The target is a phosphopantetheine-binding protein from Streptomyces syringium.

Target sequence: MADSPTDTALSRLLEVLDERFDIPSSSLTPHTSVSTLGLDSLELVELAVIMDIDIDRIPATADITLGELVEGALADHCPSRGSEDTTR

Starting minibinder: NNLNNKLKEAKRIERFLRRIKRVAELLKTKFEEKVKNASPKERRKLKRTKMKFIDYLSELMEDVREAAKNNPNARKTFDDVRKILIEIFLIV

All structures and outcomes here come from computational prediction and assessment of the interface, not from measurement.

Step 1 makes the substitutions R19M and L26N in the starting binder, which serves as the template, and predicted affinity falls sharply. In the template, Arg19 forms a salt bridge with target Asp40 and leans on target Leu42, while binder Leu26 covers target Val49 and Ile50. The variant cannot be placed reliably, so blaming the lost charge or hydrophobic surface is only an inference. The template stays.

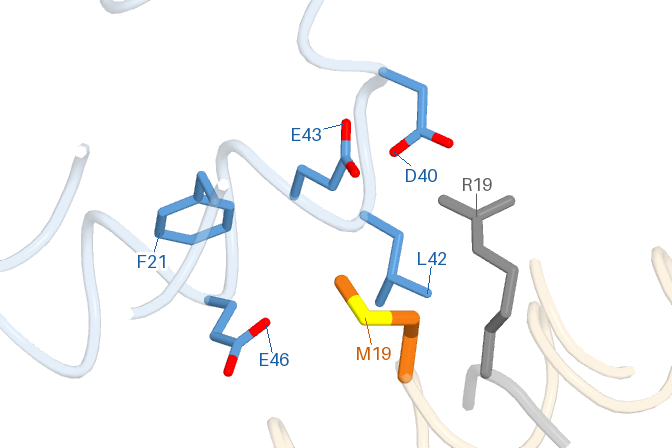
R19M near target Asp40, Leu42 and Glu43, with the old side chain gray, the new one orange and target residues blue. Each close-up shows one of several predicted models, with close polar atoms joined by dashes; the text follows the consensus of the predictions, so the two can differ.

Step 2, K34R with K52N, is predicted to destabilize the complex greatly and is discarded. Binder Lys34 pairs with target Asp52, and binder Lys52 with target Asp54 and Asp56. Arginine preserves a positive charge whereas asparagine removes one, making K52N the likelier cause, although the new binding arrangement is uncertain.

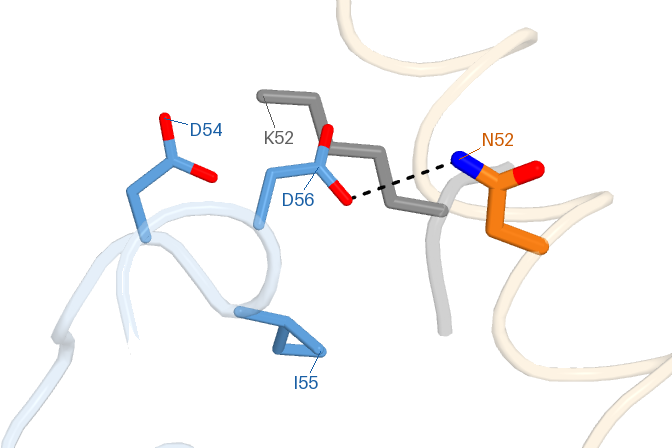
K52N beside target Asp54, Ile55 and Asp56.

With K45R and L60F in step 3, the design is predicted to bind more tightly. On binder helix 2, Lys45 only grazes target Asp76, but arginine forms a salt bridge with target Asp52. The larger phenylalanine extends the contact at position 60 from target Leu42 to its neighbors Ser41 and Val45. Either gain may outweigh the hydrogen bond lost between binder Tyr56 and target Ser41. This variant becomes the template.

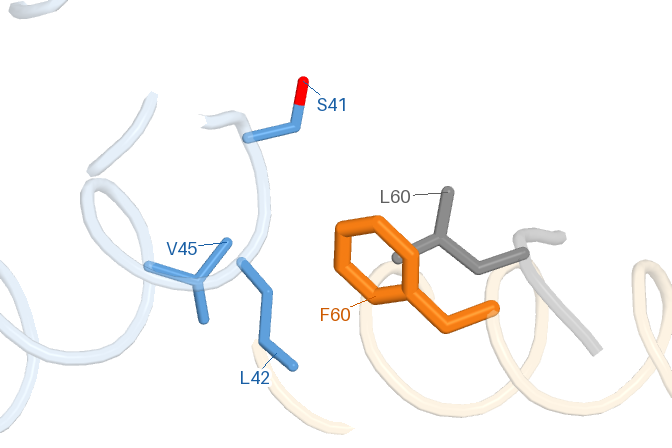
L60F with target Ser41, Leu42 and Val45.

Step 4 introduces Y56T and F89A, and predicted affinity rises. Binder Tyr56 rests against target Val45 and Ile55, which the smaller threonine scarcely reaches. Position 89, on helix 3, has no lasting target contact before or after. The contacts do not explain the gain, but both substitutions are carried forward.

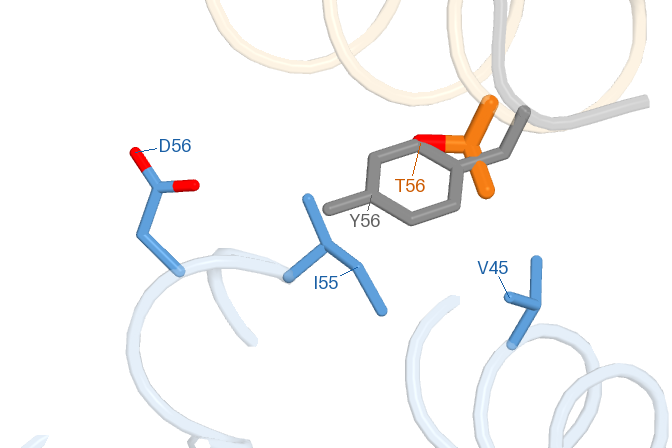
Y56T near target Val45, Ile55 and Asp56.

In step 5, R19M and V23A give a design predicted to bind far more weakly. Methionine cannot form the salt bridge to target Asp40, and alanine shortens a helix 1 side chain that lies against target Leu42 and Glu46. Both losses could matter, but the prediction offers no dependable placement from which to judge. Neither substitution is kept.

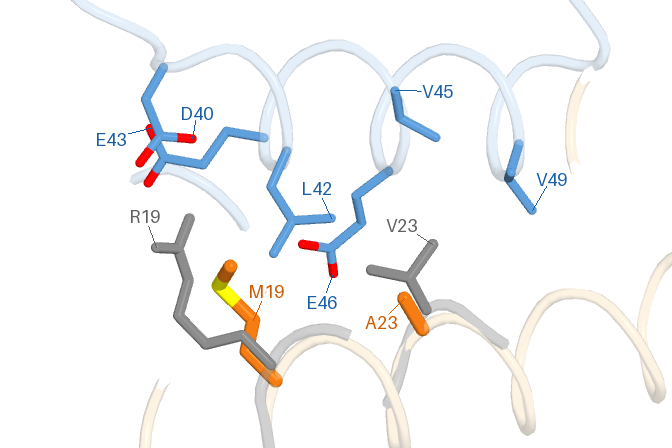
R19M and V23A, laid onto the earlier design's pose, near target Asp40, Leu42 and Glu46.

Step 6 pairs L26I with R45F, and predicted affinity falls steeply. Isoleucine, branched closer to the backbone than leucine, retains target Val49 but lets go of Ile50. Phenylalanine gives up the arginine's salt bridge with target Asp52 and its contact with target His77. Binder Lys30 picks up that aspartate, apparently without making up the difference, and the template is unchanged.

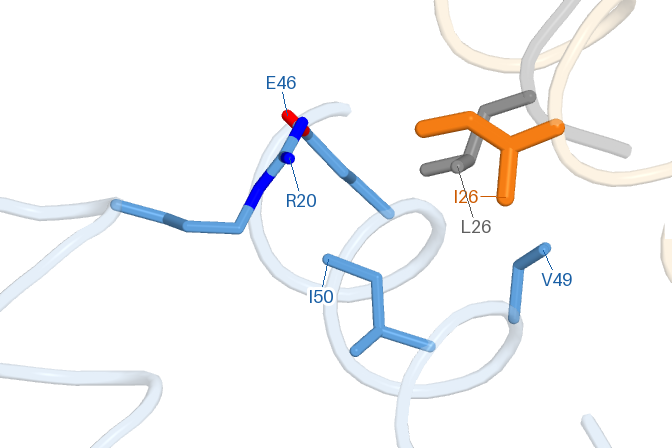
L26I among target Arg20, Glu46, Val49 and Ile50.

E42L and L57V, in step 7, are predicted to destabilize the complex strongly and are dropped. Removing binder Glu42 from the vicinity of target Asp52 should relieve repulsion, yet binder Arg45 loses its bridge to that aspartate. Valine at 57 also forfeits the leucine's faint contact with target Leu42 and Val45. One possibility is that Glu42 helps orient Arg45, a turn along the same binder helix.

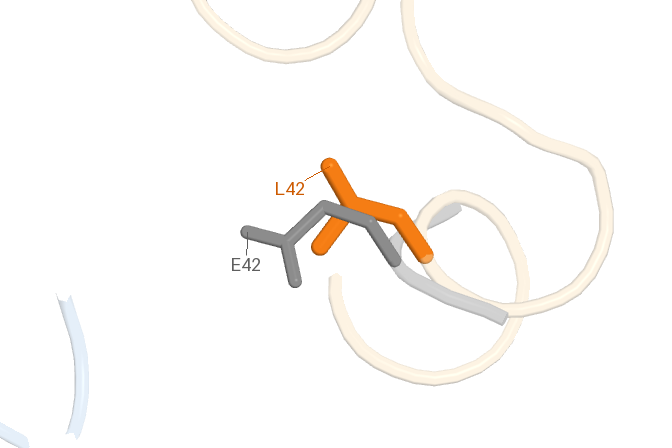
E42L, with the old binder laid onto the new pose and no target residue close enough to draw.

Step 8 tries F16Y and F60P, and the design is predicted to bind much more weakly. Tyrosine at 16 still meets target Leu42, but proline at 60 loses the ring's hold on target Ser41, Leu42 and Val45. Proline also lacks the backbone hydrogen bond donor that a helix uses, so F60P is the stronger suspect. The template stands.

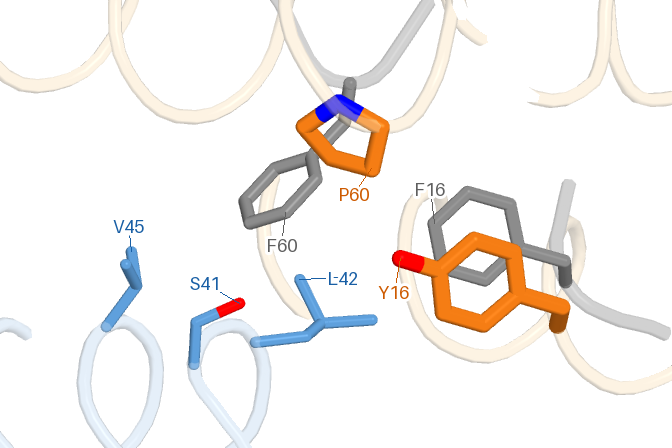
F60P and F16Y around target Ser41, Leu42 and Val45.

Predicted affinity falls with R22N and R45V in step 9. Binder Arg22 bridges to target Glu46, despite sitting near the like-charged target Arg20, and binder Arg45 bridges to target Asp52. Neither short, neutral replacement keeps a stable contact, so lost charge pairing plausibly explains the decline. The pair is set aside.

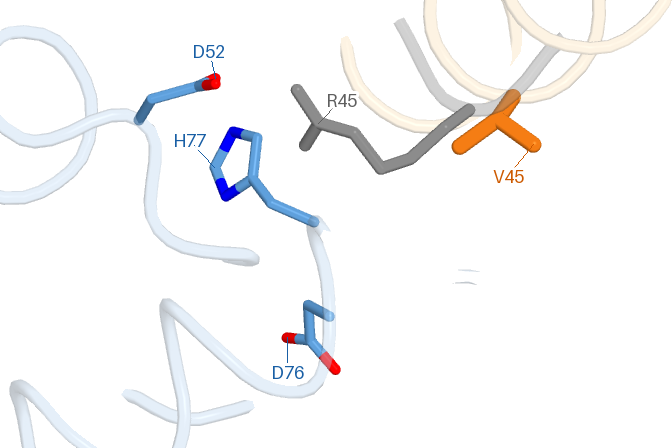
R45V near target Asp52, Asp76 and His77.

Step 10 combines K34P with L46H and is predicted to destabilize the complex. Binder Lys34 forms a salt bridge with target Asp52 and binder Leu46 brushes it, while neither replacement engages the target. Binder Leu26 and Lys30 also lose contact with target Val49 and Ile50, respectively, perhaps because proline disturbs helix 1. Both substitutions are rejected.

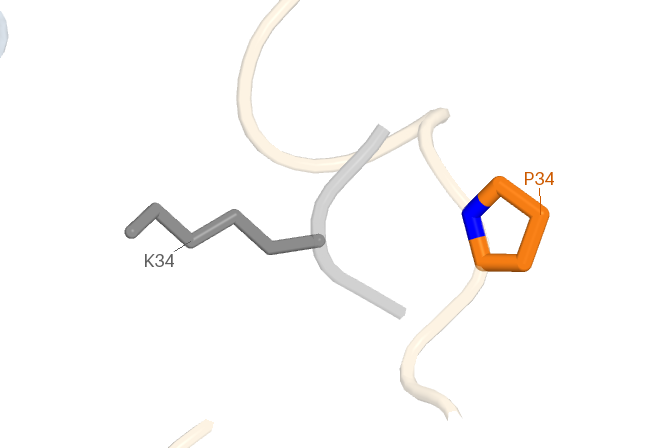
K34P, with the old binder laid onto the new pose and no target residue within drawing range.

After F16V and E42Q in step 11, the design is predicted to bind more weakly, so the template remains. Valine hardly reaches target Leu42, which the phenylalanine covers. Glutamine removes a negative charge near target Asp52, but as in step 7, binder Arg45 loses its bridge there. The pairing of binder Arg22 with target Glu46 also disappears, leaving several possible causes.

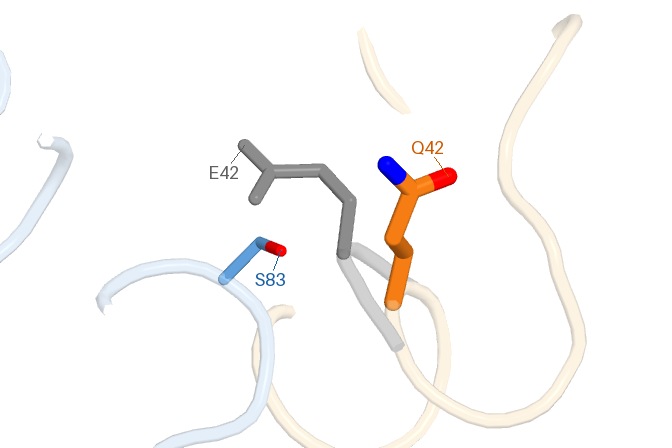
E42Q and target Ser83, with the old binder laid onto the new pose.

Step 12 makes L27E and K52A, which are predicted to destabilize the complex severely. Glutamate at 27 still contacts target Val49, but sets a charge against a hydrophobic side chain. Alanine at 52 loses the bridges to target Asp54 and Asp56 and most of the contact with Ile55. New bridges, from binder Arg19 to target Glu43 and from binder Arg45 to target Asp54, seem insufficient to compensate. The variant is dropped.

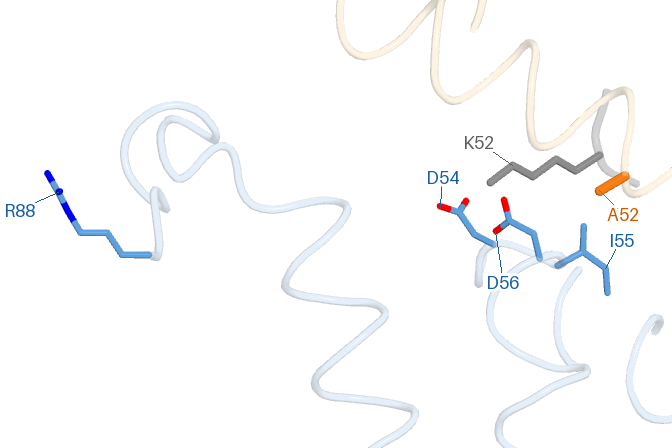
K52A with target Asp54, Ile55, Asp56 and Arg88.

With R45K and F60V in step 13, predicted affinity falls a long way. Lysine keeps the charge but not the bridge to target Asp52, suggesting that arginine's reach and broad charged tip matter. Valine only skims target Ser41 and Leu42 and loses Val45. As in step 3, the two positions change together, so their effects cannot be separated. The template keeps Arg45 and Phe60.

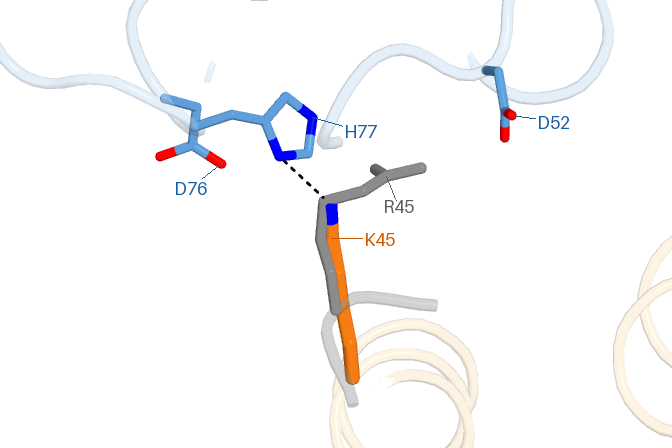
R45K beside target Asp52, Asp76 and His77.

Step 14, K30S with T56K, is predicted to stabilize the complex. Binder Lys30 lies against target Ile50, whereas serine just grazes target Val49. At 56, lysine makes fuller contact with target Val45 than threonine does, presumably through its long hydrocarbon stem. That may help, though neither substitution is tested alone. Both enter the template.

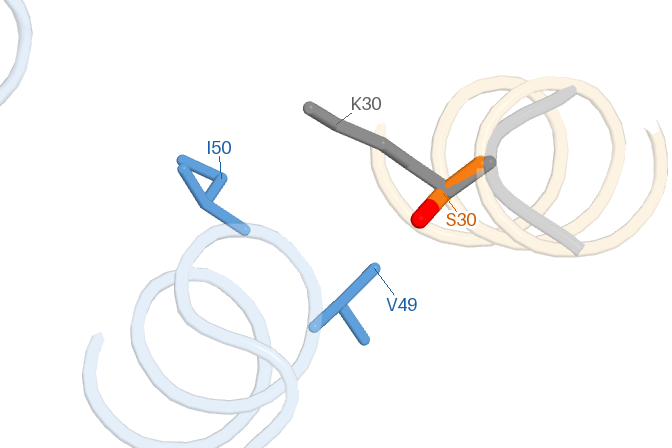
K30S near target Val49 and Ile50.

Step 15 brings K11R and K83E, and predicted affinity is essentially unchanged. Neither position, on binder helices 1 and 3 respectively, engages the target consistently before or after, which probably explains why even a charge reversal is tolerated. The template is retained.

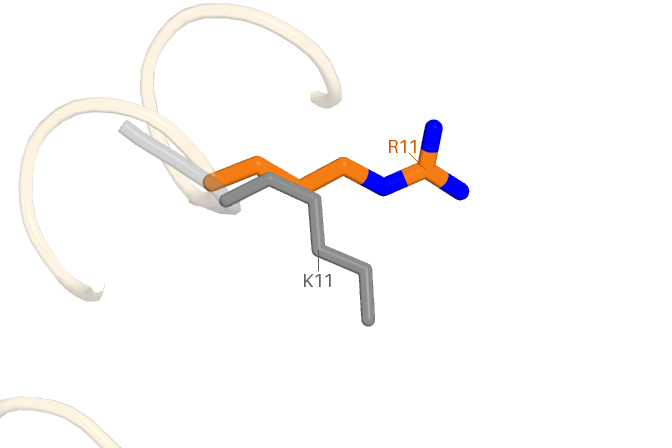
K11R, with no target residue near enough to show.

R75Q and R82M, in step 16, leave the predicted stability of the complex about the same. Both remove positive charges from binder helix 3, where neither the old nor the new side chains hold on to the target. They are not carried forward.

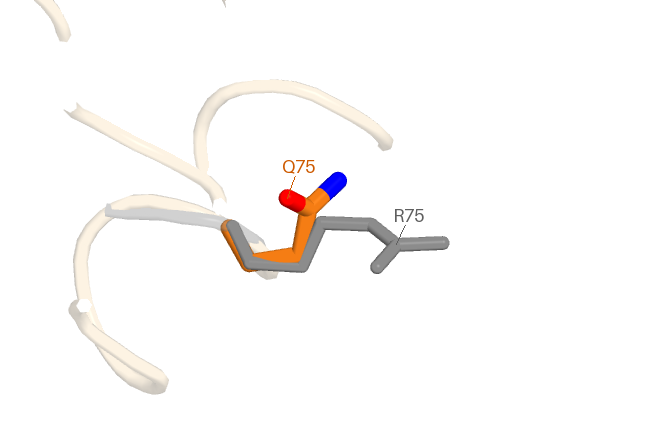
R75Q, with no target residue in drawing range.

In step 17, R19L and R45N yield a design predicted to bind far more weakly. Leucine preserves contact with target Leu42 but cannot pair with target Asp40, and asparagine loses target Asp52 and His77. Binder Leu26 also slips off target Val49. The missing salt bridges are a likely cause, and the variant is discarded.

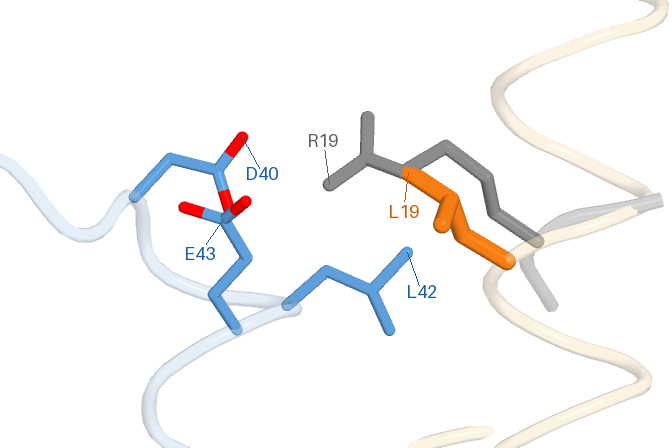
R19L with target Asp40, Leu42 and Glu43.

Step 18 tests R19N and E42N, and predicted affinity falls. Asparagine at 19 loses the bridge to target Asp40 and most of the contact with target Leu42. Binder position 42 has no persistent target contact in either this template or the variant, which points toward R19N without proving it. The template stays.

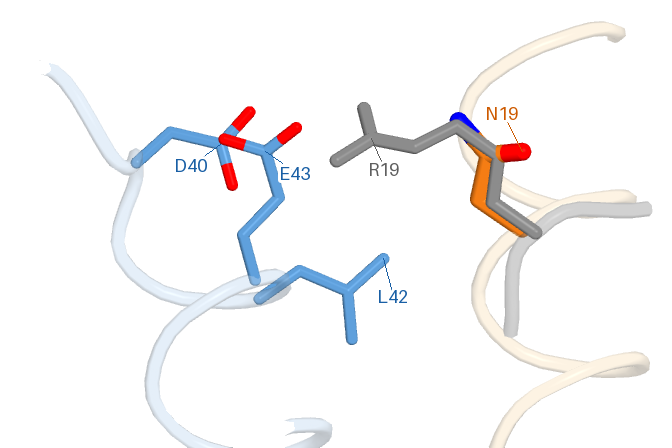
R19N near target Asp40, Leu42 and Glu43.

The best design is therefore the template from step 14, carrying K30S, K45R, Y56K (by way of threonine), L60F and F89A. It is predicted to bind far more tightly than the starting design, with a confidently modelled interface.

Final sequence: NNLNNKLKEAKRIERFLRRIKRVAELLKTSFEEKVKNASPKERRRLKRTKMKFIDKLSEFMEDVREAAKNNPNARKTFDDVRKILIEIALIV

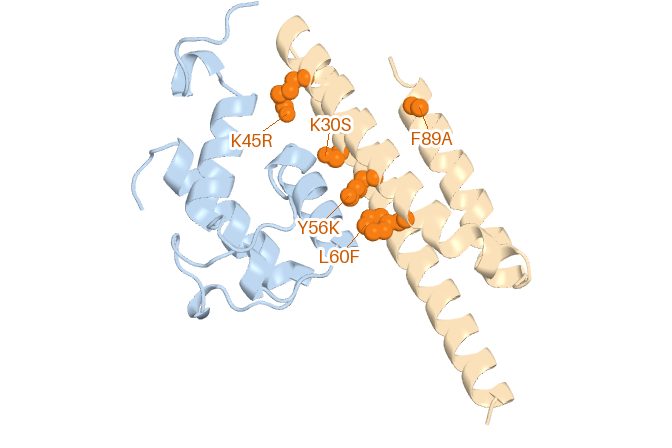
The whole final complex, with the target pale blue, the binder pale orange and side chains that differ from the start as orange spheres.

Against this target, the predictions favor a hydrophobic face on binder helices 1 and 2, bordered by positive charges. Binder Phe16, Ile20, Val23 and Phe60 surround target Leu42, while binder Leu26, Leu27 and Phe53 cover the patch around target Val49. An aromatic ring at 60 and the stem of binder Lys56 both appear to suit target Val45.

Around that face, the favored binder residues are Arg19 for target Asp40, Arg45 for target Asp52, Arg48 for target Asp54, and Lys52 for target Asp54 and Asp56, with binder Lys34 also resting against target Asp52. Because substitutions come in pairs, individual preferences remain inferences. The predictions argue against neutral residues at binder positions 19, 45 and 52, smaller side chains at 16, 23 and 60, a negative charge at 27, and proline in the contacting helices. They also favor keeping binder Leu26 and Glu42, while the tested positions on helix 3 appear to tolerate change.